Tuning an antibody against a RING-type E3 ubiquitin transferase

The target is a RING-type E3 ubiquitin transferase from Ecdysozoa, possibly a single domain of it: MLPCTSHLSPLSHATDPLMQTLMEDPVELPSGVVMDRPTIVRHLLNDPTDPFTRQPLSEEQLLPAETLKKEIRDWIAAKNNSRSSS

The starting antibody Fv has a heavy chain (HC) and a light chain (LC), each numbered sequentially, and residues without either label are the target's: VH: QVQLQESGAELVRPGASVKLSCKASGYTSTYRYMNWVKQRPGQGLEWIGNIYPEDGDTNYNQKFKDKATLTVDKSSNTAYIQLSSPTSEDSAVYYCTRIHEHVTYWGQGTTLTVSA VL: DIQLTQSPALMSASPGEKVTMTCSASSSVSSVYWYQQKPRSSPKPWIYLTSNLASGVPARFSGSGSGTSYSLTISSMEAEDAATYYCQQWYNNVATFGGGTKLELK

This is the structural model for those sequences.
């Protein structure tokens, strides 16, 4: 059970560690790092390694972070509802 | 909730091989490394190595490559560390760790004592 | 291959003091993790990827750095912050820990 996030700034774990933007399609690397899928896929085109551990990494090893994705979407929806009072 | 449950304390004689275990629950993906860390009494942390459960690939700290053997049983979500020819220098707490969504989870540690 | 040197090895601070400890790498690394450990307890995640606080870590903590030089700062020391702090890095799928900084309450 998480605290309601509708009244808080985006959580730090909800932002991509390289782009510093709210993630739309979070994926988890074998290292346990979470990144937005477009960010890591673009990195792998140029360098087929984990950006933080440098271990060989391929796109098939990325796992969707579905719980985090839902949390981000719920936060956005709650923020929009709290602003619709006129 | 991610939990790492380590095997109980061990007391062994020098030279007797020993195998410690770490069972993951709450998050059991084979697509995450399991790490092992050693801490002698009153000393700092030393990374021993890790294993990728999906294919059994291992990486070792060079200091431990002739001492430790890491294995995993995917079906039971259990990782193992086997220590060969233990000496008193191997007496320590051994932790397993796993990073999930940036959080490093630590087992409670297994105390190994190698008696004289 | 990469060595992490933590400085100082031992330090004291009074309540309210600003505390800064350092973690220096023998060559450039991408990021560091920090852990807090109290006696007879396993280490706790404290800071991940250089500057991100782990869940439950008080806002008085911060992390910074890049390349070979990293630091952990406590803006205002509290008694509960007395502990040993370790940094850790990853390079080429090998991890190393620093030797630790023991922080005591003065």
């Amino acid at each position: 059970m998480l605290p309601c996030t509708s009244h808080l700034s985006p959580l730090s774990h909800a932002t991509d560690p390289l782009m510093q933007t709210l993630m739309e399609d979070p994926v988890e690397l074998p290292s346990g790092v979470v990144m937005d899928r477009p960010t890591i896929v673009r990195h792998l085109l140029n360098d087929p390694t984990d950006p933080f551990t440098r271990q060989p990494l391929s796109e098939e090893q990325l796992l969707p972070a579905e719980t985090l994705k839902k949390e981000i979407r719920d936060w956005i929806a709650a923020k929009n509802n709290s602003r619709s009072s006129s | 909730q991610v939990q790492l449950q380590e095997s109980g304390a061990e007391l062994v004689r020098p030279g007797a091989s020993v195998k410690l275990s770490c069972k993951a629950s709450g998050y059991t993906s084979t697509y995450r490394y399991m790490n092992w860390v050693k801490q002698r009494p009153g000393q700092g942390l030393e990374w021993i190595g890790n294993i990728y459960p999906e294919d059994g690939d291992t990486n070792y700290n060079q200091k431990f490559k002739d001492k430790a053997t890491l294995t995993v049983d995917k079906s039971s979500n259990t990782a193992y560390i086997q220590l060969s020819s233990p000496t008193s220098e191997d007496s320590a707490v051994y932790y397993c760790t796993r990073i999930h969504e940036h959080v490093t989870y630590w087992g409670q540690g297994t105390t190994l004592t190698v008696s004289a | 291959d990469i060595q992490l040197t933590q400085s100082p090895a031992l330090m004291s601070a009074s309540p309210g003091e600003k505390v800064t400890m350092t973690c220096s790498a023998s060559s450039s690394v991408s990021s560091v993790y920090w852990y807090q450990q109290k006696p007879r307890s396993s280490p706790k995640p404290w800071i991940y990827l250089t500057s991100n606080l782990a869940s439950g870590v008080p806002a008085r903590f911060s992390g910074s750095g890049s390349g070979t030089s990293y630091s952990l700062t406590i803006s205002s020391m509290e008694a509960e912050d007395a502990a040993t702090y370790y940094c850790q890095q990853w390079y080429n799928n090998v991890a190393t820990f620093g030797g630790g900084t023991k922080l005591e309450l003065k």

Every structure and binding outcome described here is a computational prediction, not a measurement.

What happens with HC Y31K in CDR-H1 and LC W90Y in CDR-L3? The candidate ranks better and becomes the baseline. HC Tyr31 touched only Leu63, whereas the long, flexible lysine also reaches Gln61 and hydrogen-bonds to the Glu60 backbone. LC Tyr90 keeps the tryptophan's contact with Thr53 and adds a hydrogen bond to Gln55. Either new bond may help offset a backbone bond lost between LC Asn93 and Thr53.

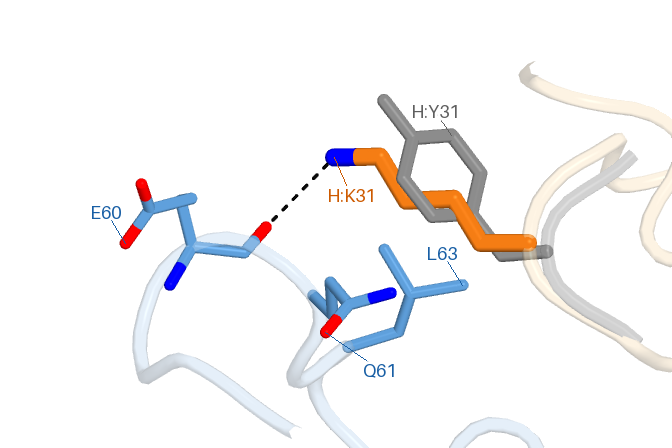
HC Y31K beside Glu60, Gln61 and Leu63, with the old side chain gray, the new one orange and target residues blue. Here and below, any dashes link polar atoms that lie close in one sampled model; some don't hold up in repeat predictions, and the text doesn't count them.

How about HC H100Q and E101Q in CDR-H3, with LC S30N and A95S? Together they are predicted to boost binding, and all four carry forward. HC Glu101 held a negative charge near Glu28; glutamine removes that likely repulsion while keeping the backbone bonds to Glu28 and Gly32. LC Asn30 adds hydrogen bonds to the Pro51 and Phe52 backbone. HC Gln100 gives up the histidine's bond to Glu28, and LC position 95 stays out of contact. No single change can claim the gain.

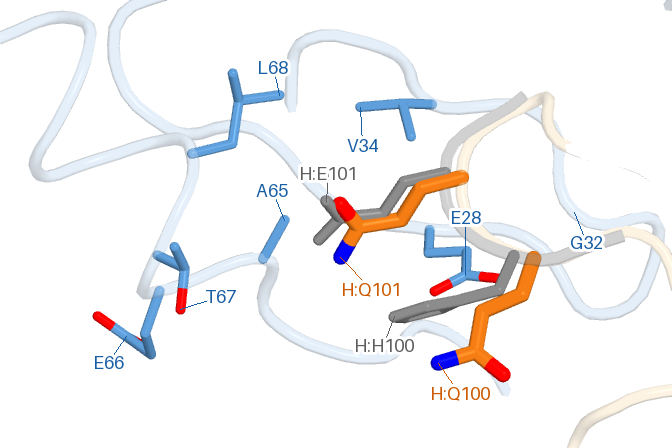
HC E101Q and H100Q with Glu28, Gly32, Val34 and nearby target residues.

What follows from HC H102M in CDR-H3 and the framework change LC Y48Q? This candidate is expected to be a much weaker binder. Methionine still lies against Val33 and Val34 but loses the histidine's hydrogen bond to the Val34 backbone, suggesting that this strand favors a polar partner as well as bulk. LC Gln48 also loses the tyrosine's faint contact with Ser12 and His13.

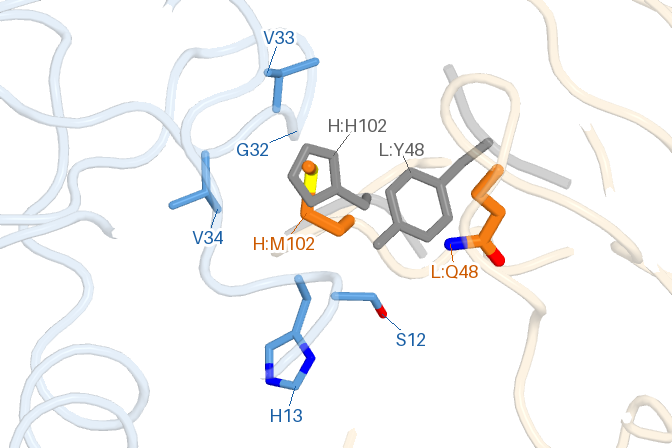
HC H102M and LC Y48Q with Ser12, His13, Gly32, Val33 and Val34.

Where do HC Y52S in CDR-H2 and LC L49M in CDR-L2 lead? They rank far worse. HC Tyr52 rested against Pro30 and hydrogen-bonded to Gln61, and the short serine reaches neither. LC Leu49 touched Pro17, Val33 and Phe52, while methionine keeps only Phe52. The branched leucine may fit this hydrophobic patch better.

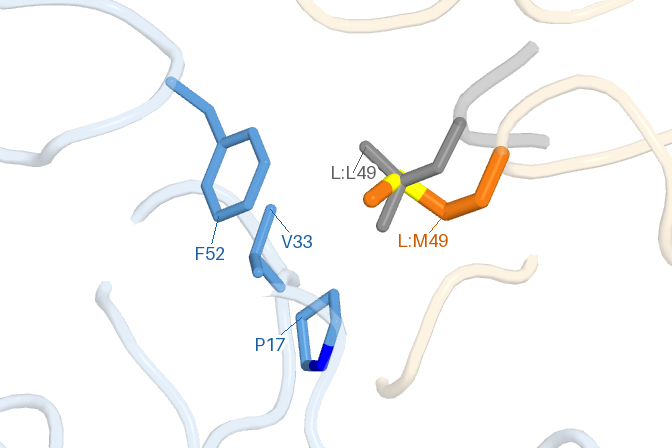
LC L49M beside Pro17, Val33 and Phe52.

And if HC Y52T is paired with LC Y48R? The result is far inferior by the score, and the complex cannot be modelled reliably. Threonine lacks the ring and reach that served Pro30 and Gln61, and arginine adds charge to the framework near Ser12 and His13, but either explanation is conjecture.

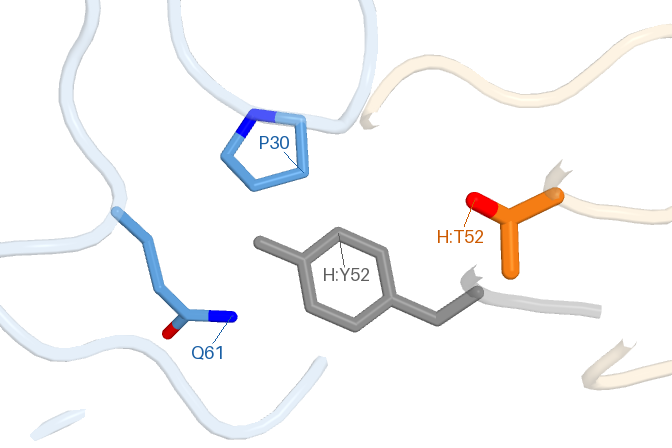
HC Y52T with Pro30 and Gln61.

How does a candidate with HC Y27H and LC S31I, L49F and N92L fare? It is expected to be a weaker binder. LC Ile31 meets Phe52 more fully than serine did, LC Phe49 keeps the leucine's three partners, and LC Leu92 adds contact with Arg54. Meanwhile HC His27 loses a marginal touch on Pro64, and HC Ser29 leaves Leu63. These small losses do not clearly explain the decline.

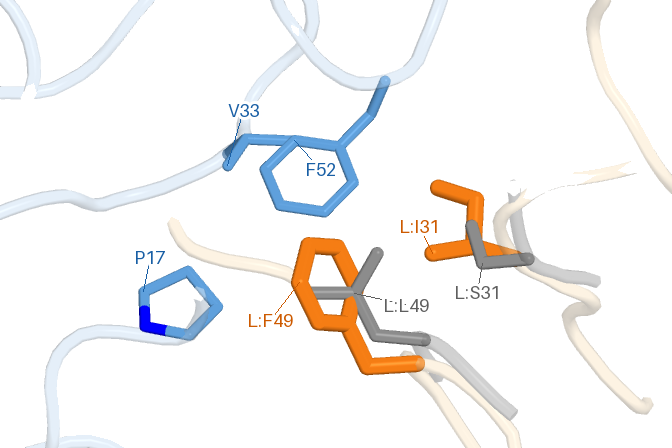
LC L49F and S31I with Pro17, Val33 and Phe52.

What comes of HC Y33S in CDR-H1 with LC Y90T? The pair is predicted to diminish binding sharply, with no trustworthy placement on the target. HC Tyr33 lay against Pro30 and Gln55 and shared a backbone bond with Pro30, while LC Tyr90 touched Thr53. Trading both rings for small side chains plausibly removes too much supporting surface.

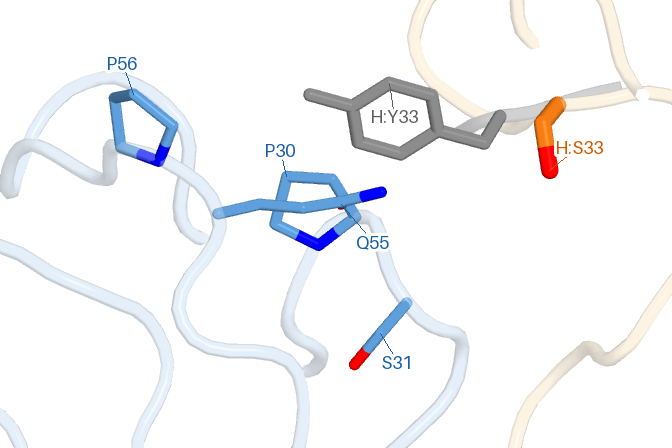
HC Y33S with Pro30, Ser31, Gln55 and Pro56.

What do HC R32A in CDR-H1 and LC L49E do? They rank far worse, and the binding position becomes uncertain. Alanine cannot reproduce the arginine's salt bridge with Glu28, and glutamate brings a charge to the position facing nonpolar Pro17, Val33 and Phe52. Either could account for the drop.

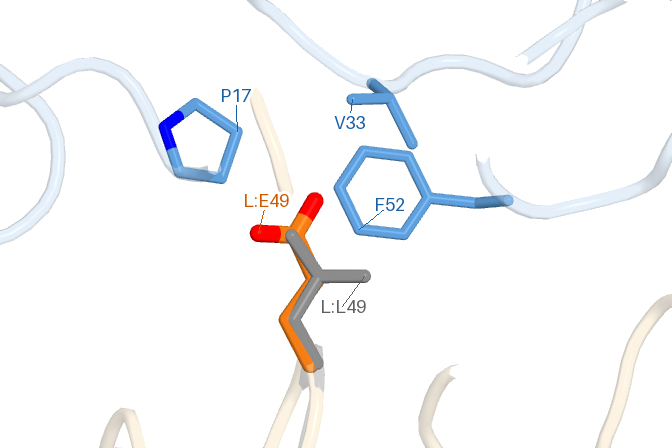
LC L49E, laid onto the earlier design's pose, with Pro17, Val33 and Phe52.

How do HC S29F in CDR-H1 and HC Q101L compare with the baseline? They are far inferior by the score. HC Leu101 retains the glutamine's contacts with Glu28, Gly32 and Val34. The phenylalanine, however, loses the serine's contact with Leu63, and nearby HC Lys31 lets go of Glu60 and Gln61. A disturbed CDR-H1 is one possible cause.

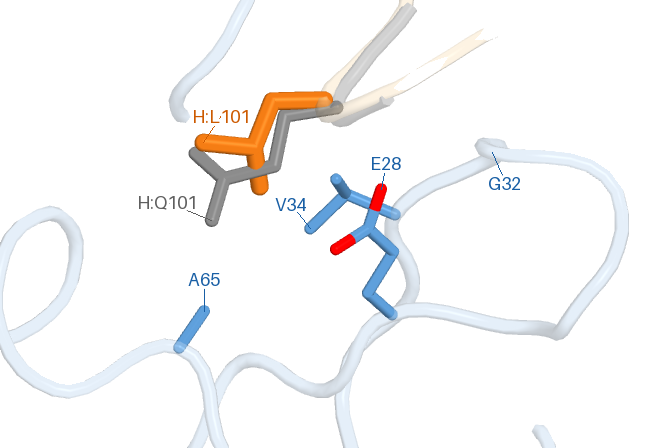
HC Q101L with Glu28, Gly32, Val34 and Ala65.

What about HC S29Y with LC Y90F? This candidate ranks about the same, so the baseline stays. LC Tyr90 by now touches only Thr53, as does phenylalanine, so its hydroxyl looks dispensable. HC Tyr29 loses Leu63, which suggests that neither this loss nor a ring at this position fully explains the previous result.

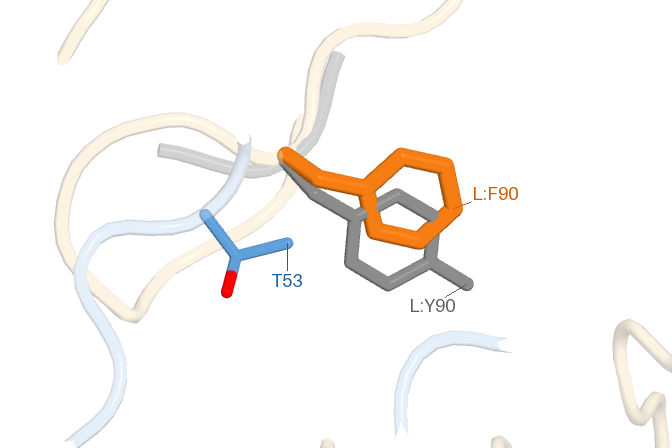
LC Y90F beside Thr53.

What is the effect of HC Y33S and N50R alongside LC N30D and S31T? The candidate is expected to be a far weaker binder, and it docks differently. The old contacts of HC Tyr33 with Pro30 and LC Asn30 with Pro51 and Phe52 disappear, and LC Thr31 has no steady partner. Instead, HC Arg50 forms a salt bridge with Glu71, and LC Asp30 forms one with Lys70 while sitting near the like-charged Asp74. These new pairings apparently cannot replace the original fit.

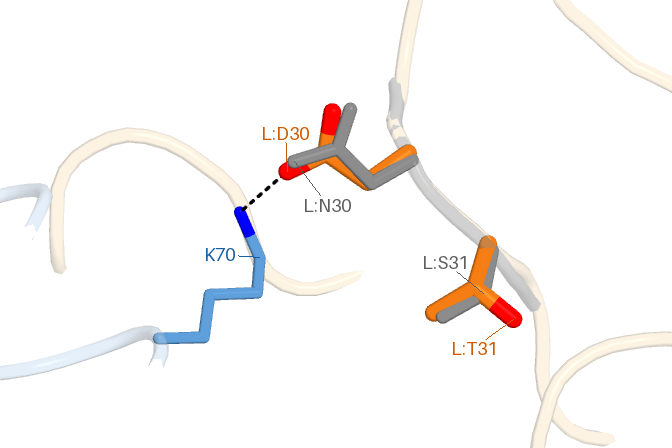
LC N30D and S31T near Lys70, with the old binder laid onto the new pose.

Where do HC S29D and Y52R leave the design? They are predicted to diminish binding. Aspartate keeps the serine's contact with Leu63. Arginine finds a hydrogen bond to the Pro56 backbone but abandons Pro30 and Gln61, so its length seems a poor substitute for the tyrosine's flat ring.

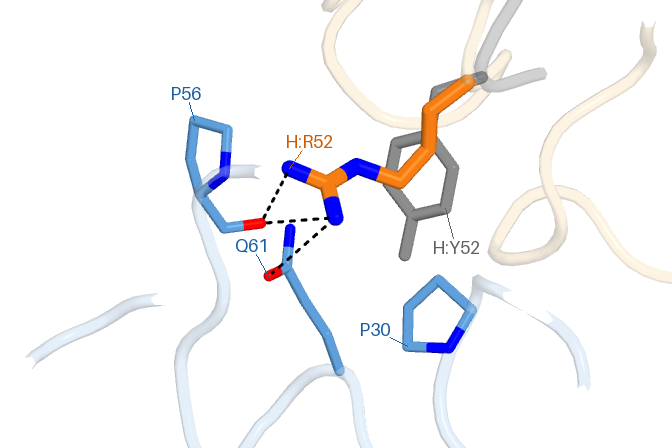
HC Y52R with Pro30, Pro56 and Gln61.

What if HC Y33I, I99V and Q101W come with LC N52Q? The candidate ranks far worse and yields no dependable model of the complex. It removes the ring beside Pro30, shortens the side chain against Gly32 and introduces bulk near Glu28 and Val34. LC Asn52 only grazed Ser12. Blame cannot be assigned, though every candidate lacking HC Tyr33 has fallen steeply.

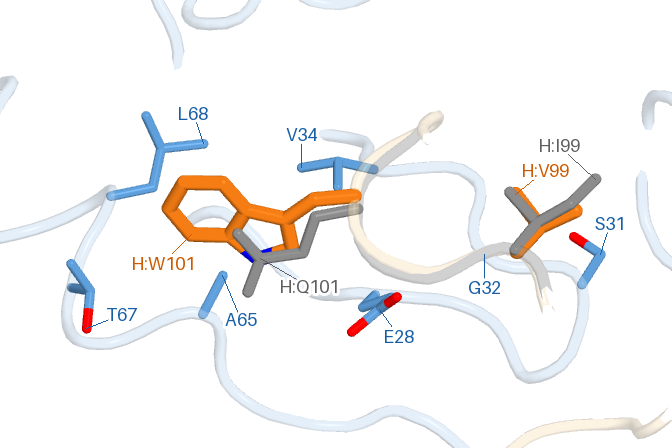
HC Q101W and I99V with Glu28, Ser31, Gly32, Val34 and nearby target residues.

How do HC I99T in CDR-H3 and LC N92Y in CDR-L3 turn out? The pair is inferior by the score. Threonine still touches Gly32, and tyrosine keeps the backbone bond to Thr53 while adding a hydrogen bond to Arg54. HC Gln101 loses some contact with Glu28. Perhaps the nonpolar isoleucine supports CDR-H3 better, but the contacts leave the cause unclear.

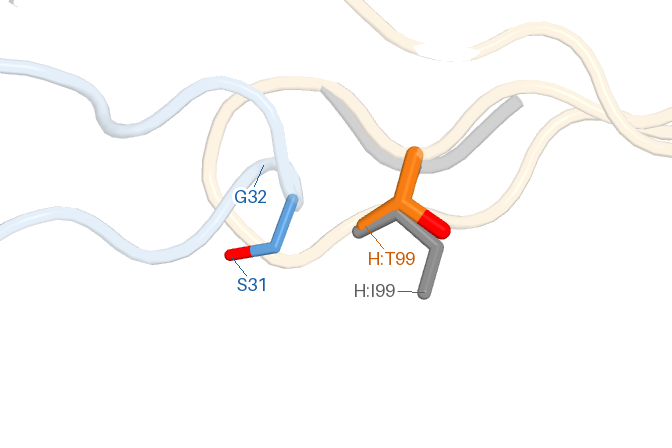
HC I99T beside Ser31 and Gly32.

What results from HC Y52E with HC H102N? A weaker binder is expected. Glutamate holds neither Pro30 nor Gln61, and HC Lys31 also loses Glu60 and Gln61. Unlike the earlier methionine, asparagine preserves the hydrogen bond to the Val34 backbone, though it no longer nestles against that valine. Keeping the bond may soften the decline, but the accompanying changes differ.

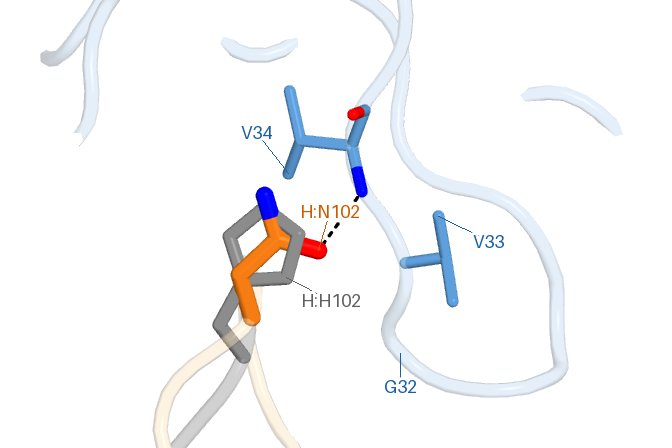
HC H102N with Gly32, Val33 and Val34.

What happens when HC K31Y joins HC Q101Y? The candidate ranks worse. HC Tyr101 keeps the glutamine's contacts and extends to Ala65. The restored HC Tyr31 touches Gln61 and Leu63 but lacks the lysine's bond to the Glu60 backbone. This fits a useful role for lysine, although the bulk at HC position 101 could also count.

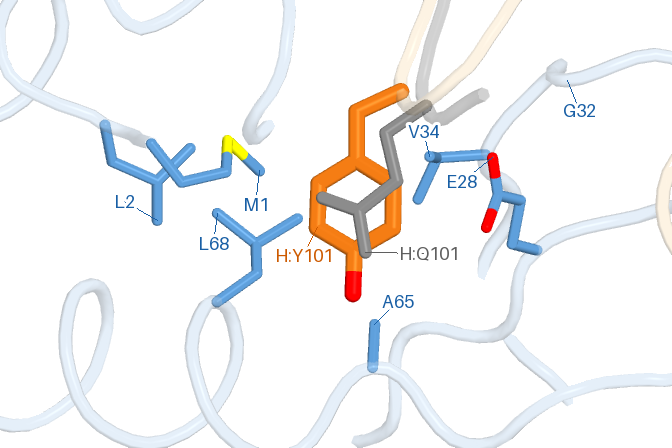
HC Q101Y with Glu28, Gly32, Val34, Ala65 and nearby target residues.

How do HC D57N in CDR-H2 and LC N92G fare? They are predicted to boost binding and form the new baseline. HC position 57 has no steady target contact before or after. Glycine keeps the backbone bond to Thr53, which needs no side chain, while LC Asn93 trades its earlier contacts with Thr53 and Gln55 for a backbone hydrogen bond to Gln55. Extra loop flexibility or one less negative charge might help, but the contacts do not settle it.

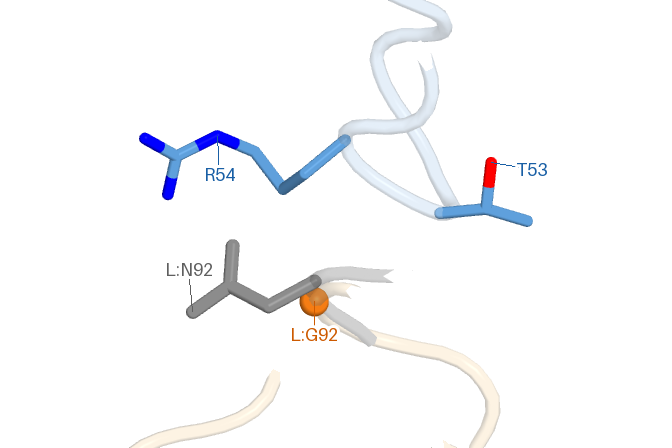
LC N92G beside Thr53 and Arg54.

That candidate is the best overall, ranking far better than the start with a confidently predicted interface. It carries HC Y31K, D57N, H100Q and E101Q, and LC S30N, W90Y, N92G and A95S: VH: QVQLQESGAELVRPGASVKLSCKASGYTSTKRYMNWVKQRPGQGLEWIGNIYPEDGNTNYNQKFKDKATLTVDKSSNTAYIQLSSPTSEDSAVYYCTRIQQHVTYWGQGTTLTVSA VL: DIQLTQSPALMSASPGEKVTMTCSASSSVNSVYWYQQKPRSSPKPWIYLTSNLASGVPARFSGSGSGTSYSLTISSMEAEDAATYYCQQYYGNVSTFGGGTKLELK

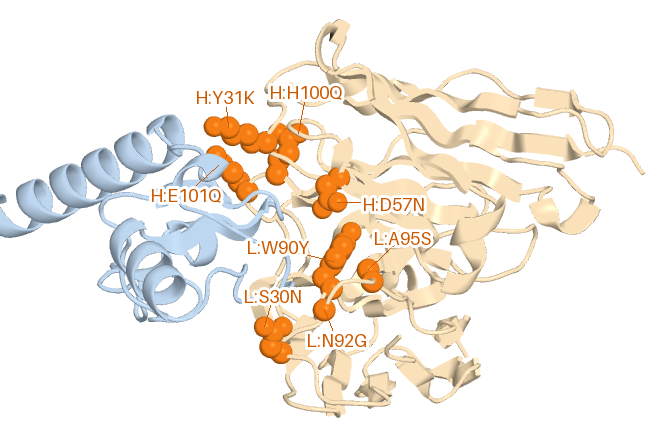
The whole final complex, with the target pale blue, the binder pale orange and side chains that differ from the start as orange spheres.

What, then, does this target want? Since changes always came in groups, individual preferences are inferences. Around Glu28, the predictions favor a salt bridge from HC Arg32 and a neutral glutamine at HC position 101. Along Gly32 to Val34, they favor backbone pairing with CDR-H3, nonpolar HC Ile99, and HC His102, which both fits against the valines and hydrogen-bonds. Pro30 appears to need the aromatic HC Tyr33 and Tyr52, while Glu60, Gln61 and Leu63 suit a long hydrogen-bond donor such as HC Lys31.

For the light chain, the predictions favor leucine at position 49 against Pro17, Val33 and Phe52, asparagine at 30 to bond with the Pro51 backbone, tyrosine or phenylalanine at 90, and glycine at 92 beside Thr53. They argue against shrinking or charging the tyrosines around Pro30, placing an acid beside Glu28 or the hydrophobic patch, and adding bulk simply to gain contacts.